Researcher: This site on an archaeal DUF424 domain-containing protein mixes greasy and aromatic side chains with acidic loops. How does a nanobody cover the former while leaving the polar groups satisfied?

The target is MIYVKIHDTDEGTIIAMCDESLIGKVLEEGDLVIDLKDYSDFYVGDLVDPESIELPEHQKFNSANIVGKEAVETAIRQNLIKAENINKVMDVPYAHAYWMNPE

The starting nanobody, numbered sequentially along its chain, is QVQLQESGGGLVQPGGSLRLSCAASGFTYIAFAMSWVRQAPGEGREWVSDIPFAGAVMYYADSVKGRFTIARDNVKNTLYLLMDSLKSDDTAVYYCARVDFDPETGKLEKYWGQGTQVTVSS

Modeller: Every structure and binding effect here comes from computational prediction, with nothing measured.

Researcher: True or false: A31N+V57I changes the nanobody's binding very little.

Modeller: False; predicted binding deteriorates. These substitutions add an amide in CDR1 and enlarge a hydrophobic side chain in CDR2. Neither design has a reliable placement, so contacts cannot explain the loss. The start remains the parent, our best design so far.

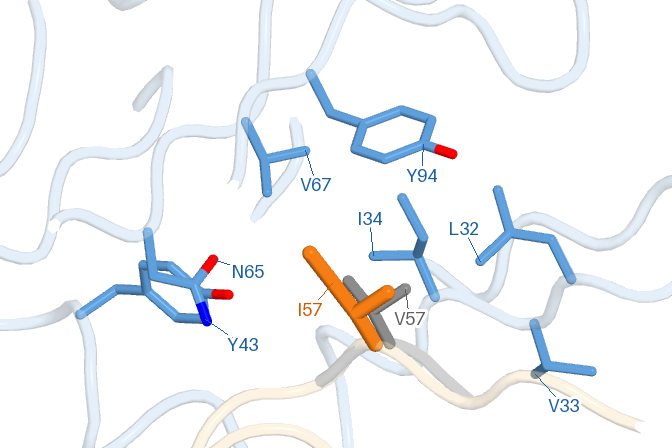
V57I near target I34 and Y94, with the old side chain gray, the new orange and target residues blue. Only one of the repeated predictions is pictured each time, with dashes for its possible hydrogen bonds; the description keeps to bonds found in a majority of the models.

Researcher: Is the interaction likely to be reinforced by A31N+A54G?

Modeller: Yes, greatly, by prediction, and this becomes the parent. A defined pose appears: in CDR1, N31 hydrogen-bonds to target T9 and rests against T9 and E11, while G54 in CDR2 grazes target Y39 and F42. Glycine may let that loop settle, but neither substitution is isolated.

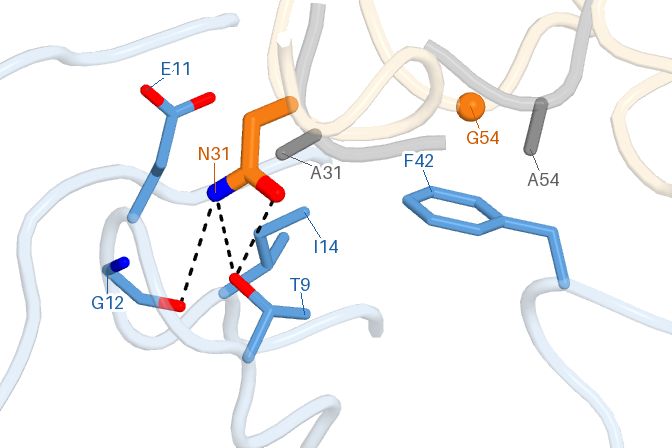
A31N+A54G beside target T9, E11 and F42.

Researcher: Pick the word for binding with F27E+G54D: stronger or weaker?

Modeller: Much weaker, as modelled. The parent's F27 brushes target E11, and G54 lies by aromatic rings; the variant has no dependable pose. One new carboxylate may repel E11, while the other may be costly to bury.

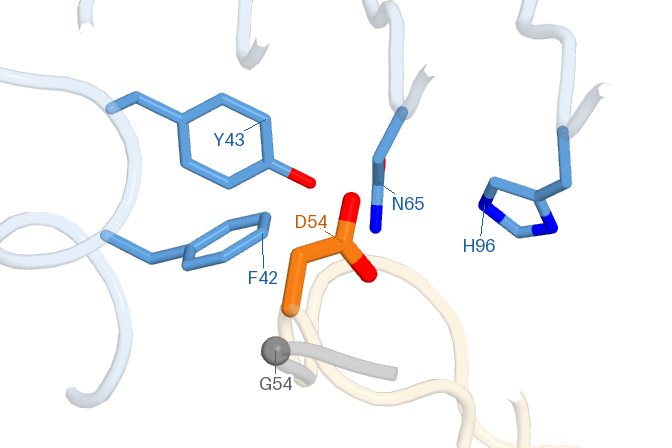
G54D overlaid on the parent's pose, near target F42, Y43 and N65.

Researcher: Would swapping the parent for F32I+F53A improve our hit?

Modeller: No, a large predicted setback. Binder F32 leans on target E11, while F53 nestles among target I14, S63, A64, N65, H96 and Y98, with a backbone hydrogen bond to N65. The variant's placement is uncertain, and alanine probably leaves that pocket underfilled.

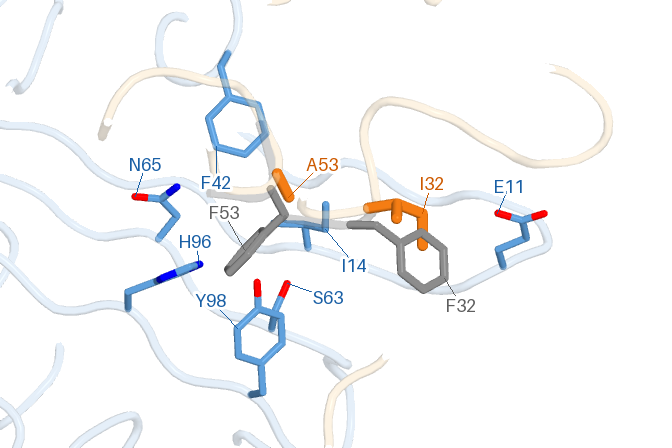
F32I+F53A with target E11, I14, H96 and Y98.

Researcher: I'm thinking about T28R+I30T in CDR1. Worth it?

Modeller: Probably not; binding is predicted to fall sharply. Binder T28 hydrogen-bonds to target E11, and I30 covers target F42. No clear pose survives. Arginine may be too long despite its complementary charge, and threonine offers the ring less nonpolar surface.

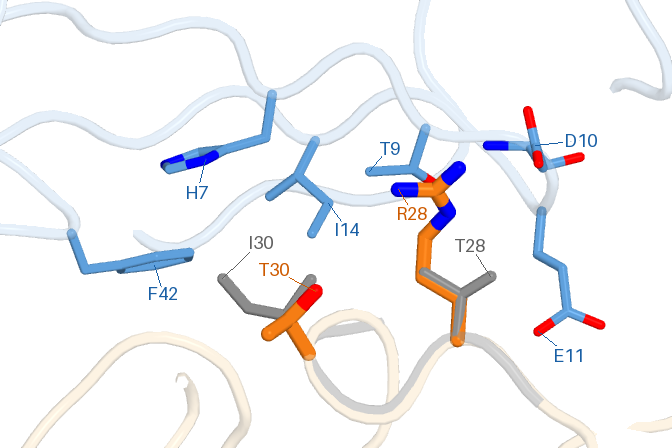
T28R+I30T overlaid on the parent's pose, near target T9, E11 and F42.

Researcher: What happens to binding with V57I+M58I in CDR2?

Modeller: It is expected to drop steeply. Binder V57 sits against target I34, Y94 and H96; M58 pairs backbones with target V33 and touches Y39. The variant cannot be placed reliably. Both substitutions stay hydrophobic, suggesting that shape matters here.

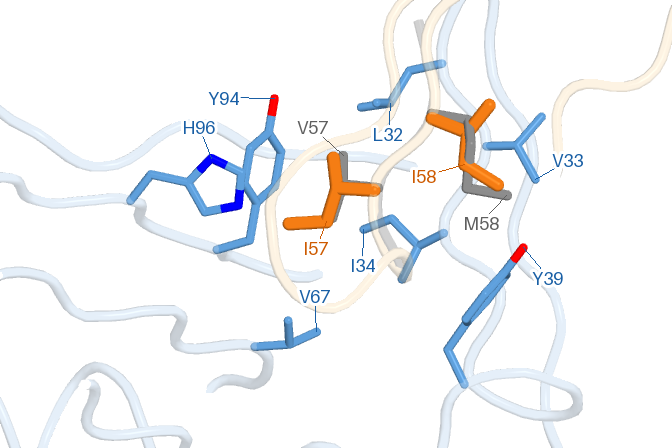
V57I+M58I beside target V33, I34, Y39 and Y94.

Researcher: True or false: G55L+V57T leaves binding close to the parent's.

Modeller: False; computed binding deteriorates badly. Binder G55 skims target Y39, Y43 and N65, where leucine may not fit. Threonine keeps V57's shape but brings a hydroxyl toward the target's greasy I34. The resulting pose is unresolved.

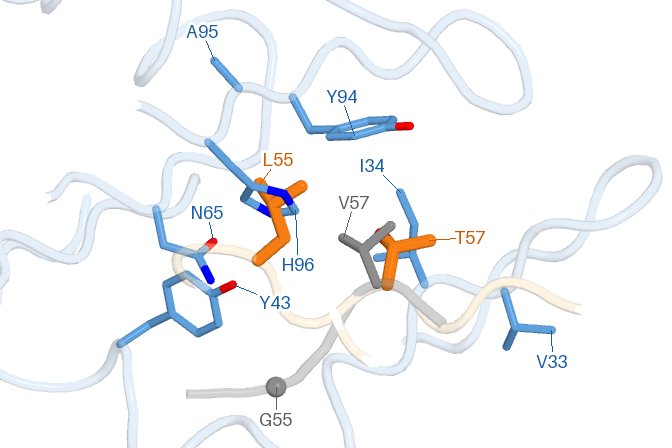
G55L+V57T overlaid on the parent's pose, near target I34, Y43 and N65.

Researcher: Is F32L+P52N likely to reinforce the interaction?

Modeller: No, it is predicted to undermine it severely. In the parent, F32 meets target E11 and P52 meets target H96; the variant finds no convincing position. Losing the flat ring in CDR1 or proline's rigidity in CDR2 could be responsible.

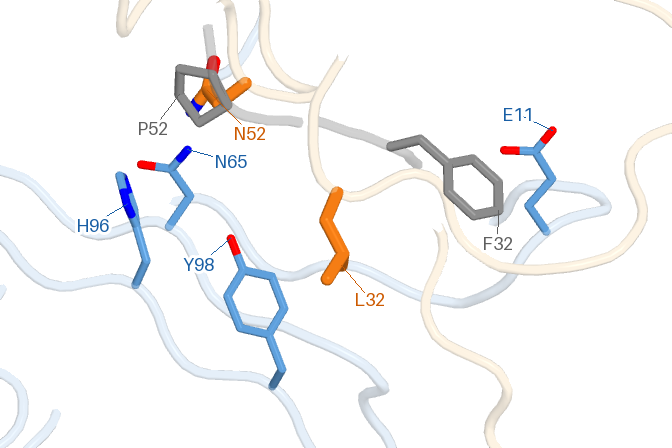
F32L+P52N with target E11, H96 and Y98.

Researcher: Stronger or weaker with F53D+G55S?

Modeller: Far weaker in the prediction, with no trustworthy pose. Aspartate would put a charge where the binder's phenyl ring lies against target I14 and Y98, and serine may crowd the space beside target Y43.

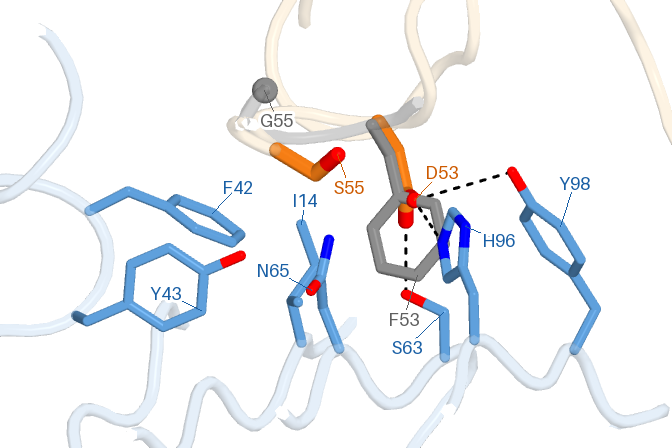
F53D+G55S among target I14, Y43, N65 and Y98.

Researcher: Would moving to A33M+V57S improve our hit?

Modeller: No, a major setback is expected. A33 in CDR1 only grazes target Y98, yet methionine may be too bulky there. Serine would surrender V57's nonpolar contact with target I34. The variant's own contacts are too uncertain to read.

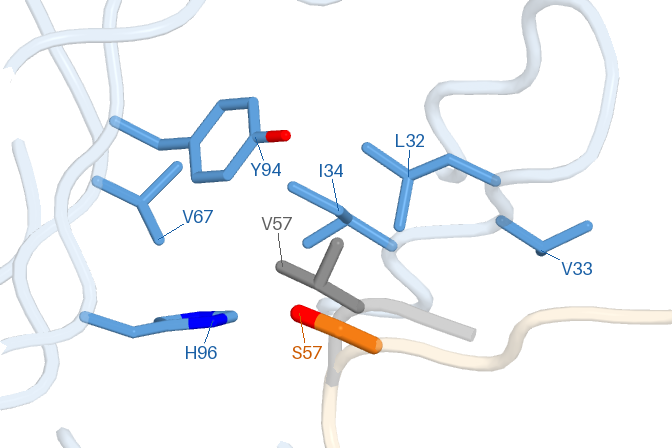
V57S near target I34, Y94 and H96.

Researcher: Is P52R+D102V worth making?

Modeller: Probably not; predicted binding falls a long way. Where P52 rests on target H96, R52 merely brushes Y98. Binder position 102, in CDR3, makes no lasting contact either way. Binder F53 trades target S63 for F42 and Y59 gains target D31, while I30 and I51 lose target F42 and Y39, respectively. The interface appears to slip.

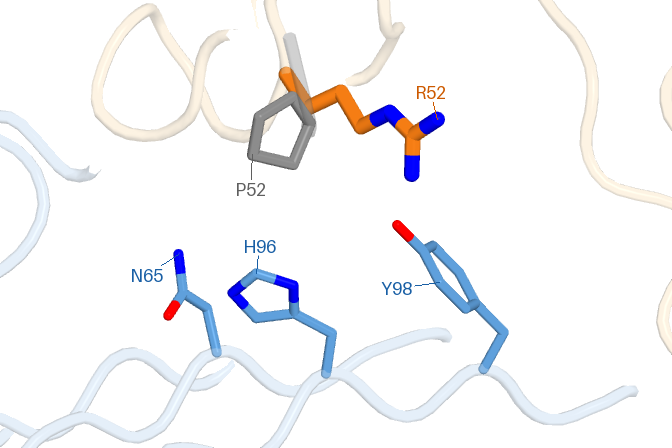
P52R beside target N65, H96 and Y98.

Researcher: What happens to binding with P52L+G55L?

Modeller: It goes far down in the model, leaving no settled pose. Leucines replace the binder's proline against target H96 and its glycine near Y39, perhaps overfilling a compact CDR2 turn.

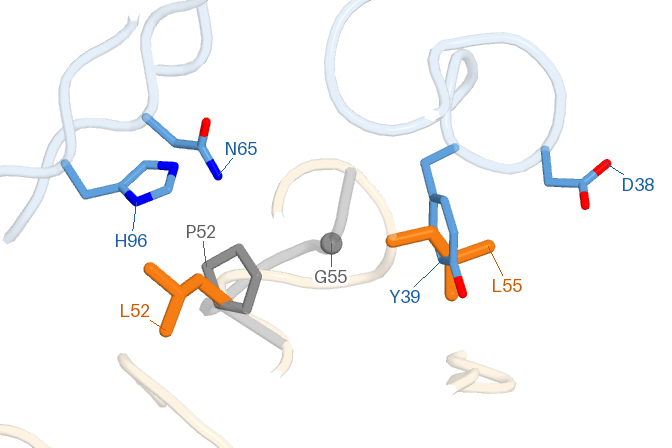
P52L+G55L overlaid on the parent's pose, near target Y39, N65 and H96.

Researcher: True or false: F53Q+Y59L changes binding very little.

Modeller: False; predicted binding deteriorates. Binder Q53 hydrogen-bonds to target S63 and Y98 but keeps little of phenylalanine's packing. Y59 in CDR2 contacts target L32 and hydrogen-bonds to Y94, whereas L59 touches D31 and L32. Binder A56 gains target L36, but I51 and R72 lose target Y39, and F32 loses target E11. The new bonds apparently fail to repay those losses.

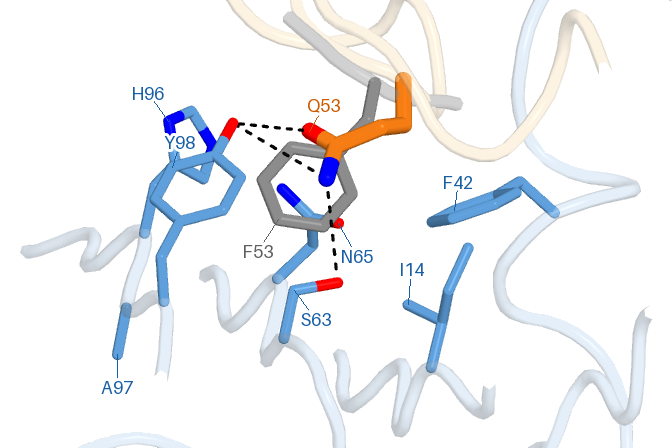
F53Q among target I14, S63, H96 and Y98.

Researcher: Is the interaction likely to be reinforced by N31G+G54F?

Modeller: No, the model has it heavily undermined, with its geometry in doubt. G31 cannot make asparagine's side-chain bond to target T9. Phenylalanine at binder position 54 may clash near target F42 or restrict the loop's backbone.

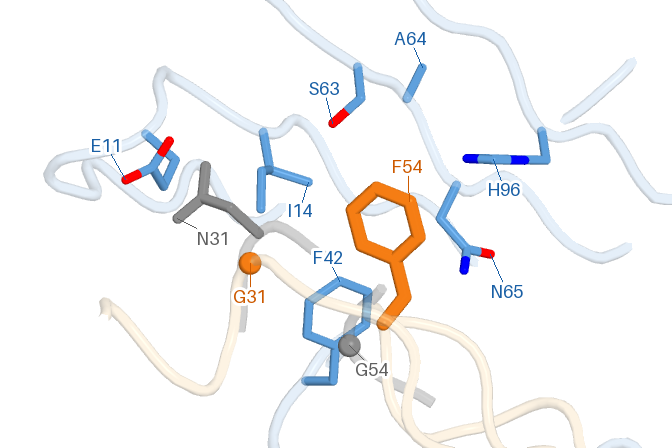
N31G+G54F with target E11, I14, F42 and N65.

Researcher: Which word fits F32S+F101M, stronger or weaker?

Modeller: Weaker, by a wide predicted margin. This trial removes the binder's rings against target E11 and, from CDR3, target Y98. No reliable pose remains; small serine and flexible methionine may be poor replacements for those broad surfaces.

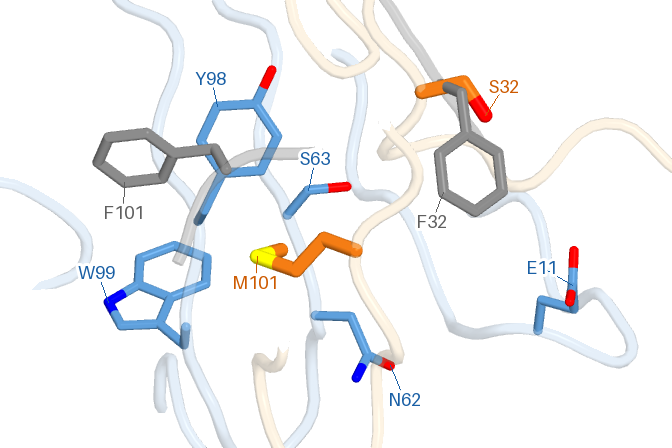
F32S+F101M overlaid on the parent's pose, near target E11, Y98 and W99.

Researcher: Would swapping the parent for N31G+K107R improve our hit?

Modeller: Yes, a predicted improvement, and both substitutions carry forward. G31 gives up asparagine's contacts with target T9 and E11 and just brushes I14. Binder position 107, in CDR3, has no persistent contact before or after. Binder E104 gains a hydrogen bond to target N101, while T28 loses its packing against target E11. The loops may be readjusting, though neither substitution earns the credit alone. This also points to G54F as the likelier liability in N31G+G54F.

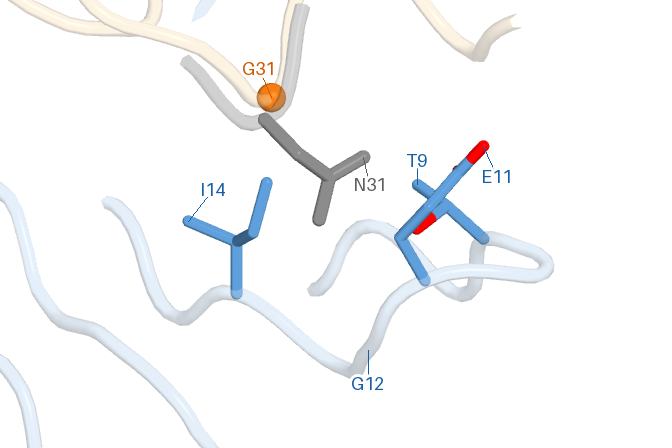
N31G beside target T9, E11 and I14.

Researcher: I'm thinking about F27Y+G106W. Worth it?

Modeller: Probably not; a steep fall in binding is predicted. Binder F27 and G106 lightly touch target E11 and M100, respectively, and the variant has no clear placement. Tryptophan may crowd CDR3, though the added hydroxyl in CDR1 could also contribute.

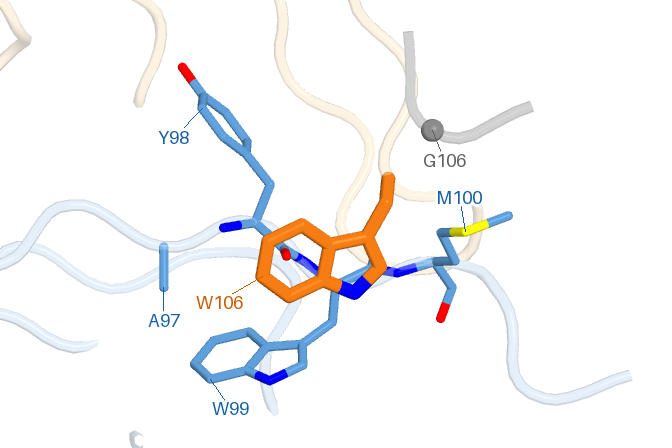
G106W overlaid on the parent's pose, near target Y98, W99 and M100.

Researcher: Which design comes out best?

Modeller: The one carrying A31G+A54G+K107R relative to the start, with a confidently modelled interface and far better predicted binding.

Its sequence is QVQLQESGGGLVQPGGSLRLSCAASGFTYIGFAMSWVRQAPGEGREWVSDIPFGGAVMYYADSVKGRFTIARDNVKNTLYLLMDSLKSDDTAVYYCARVDFDPETGRLEKYWGQGTQVTVSS

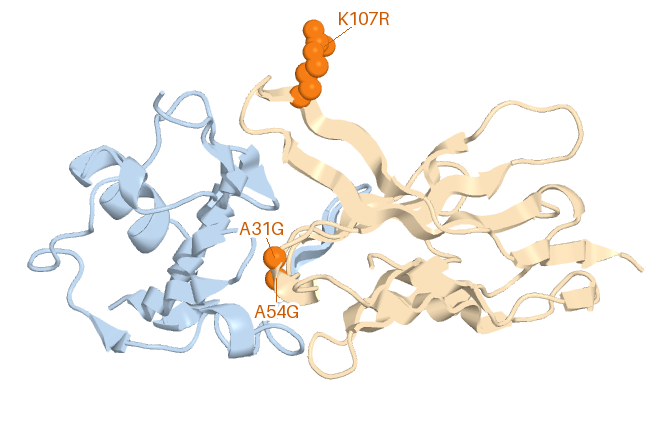
The final complex, with the target pale blue, the binder pale orange and side chains that differ from the start as orange spheres.

Researcher: What does this target want from a binder?

Modeller: The predictions favor CDR2 and the adjoining framework lying along a target strand, with binder A56, M58 and Y60 pairing backbones with target D35, V33 and D31. They favor aromatic F53 in the pocket by target I14, H96 and Y98, compact nonpolar V57 against target I34, rigid P52 on target H96, and Y59 hydrogen-bonded to target Y94.

In CDR1, small polar T28 and aromatic F32 meet target E11, while hydrophobic I30 covers target F42. In CDR3, aromatic F101, nonpolar P103 and L108, and polar E104 engage the target from Y98 to N101.

Because the substitutions come in pairs, individual preferences remain inferences. Still, the predictions favor glycine at binder positions 31, 54, 55 and 106. They argue against adding bulk or charge to the CDR2 turn, making position 57 larger or polar, and removing the interface's aromatic rings.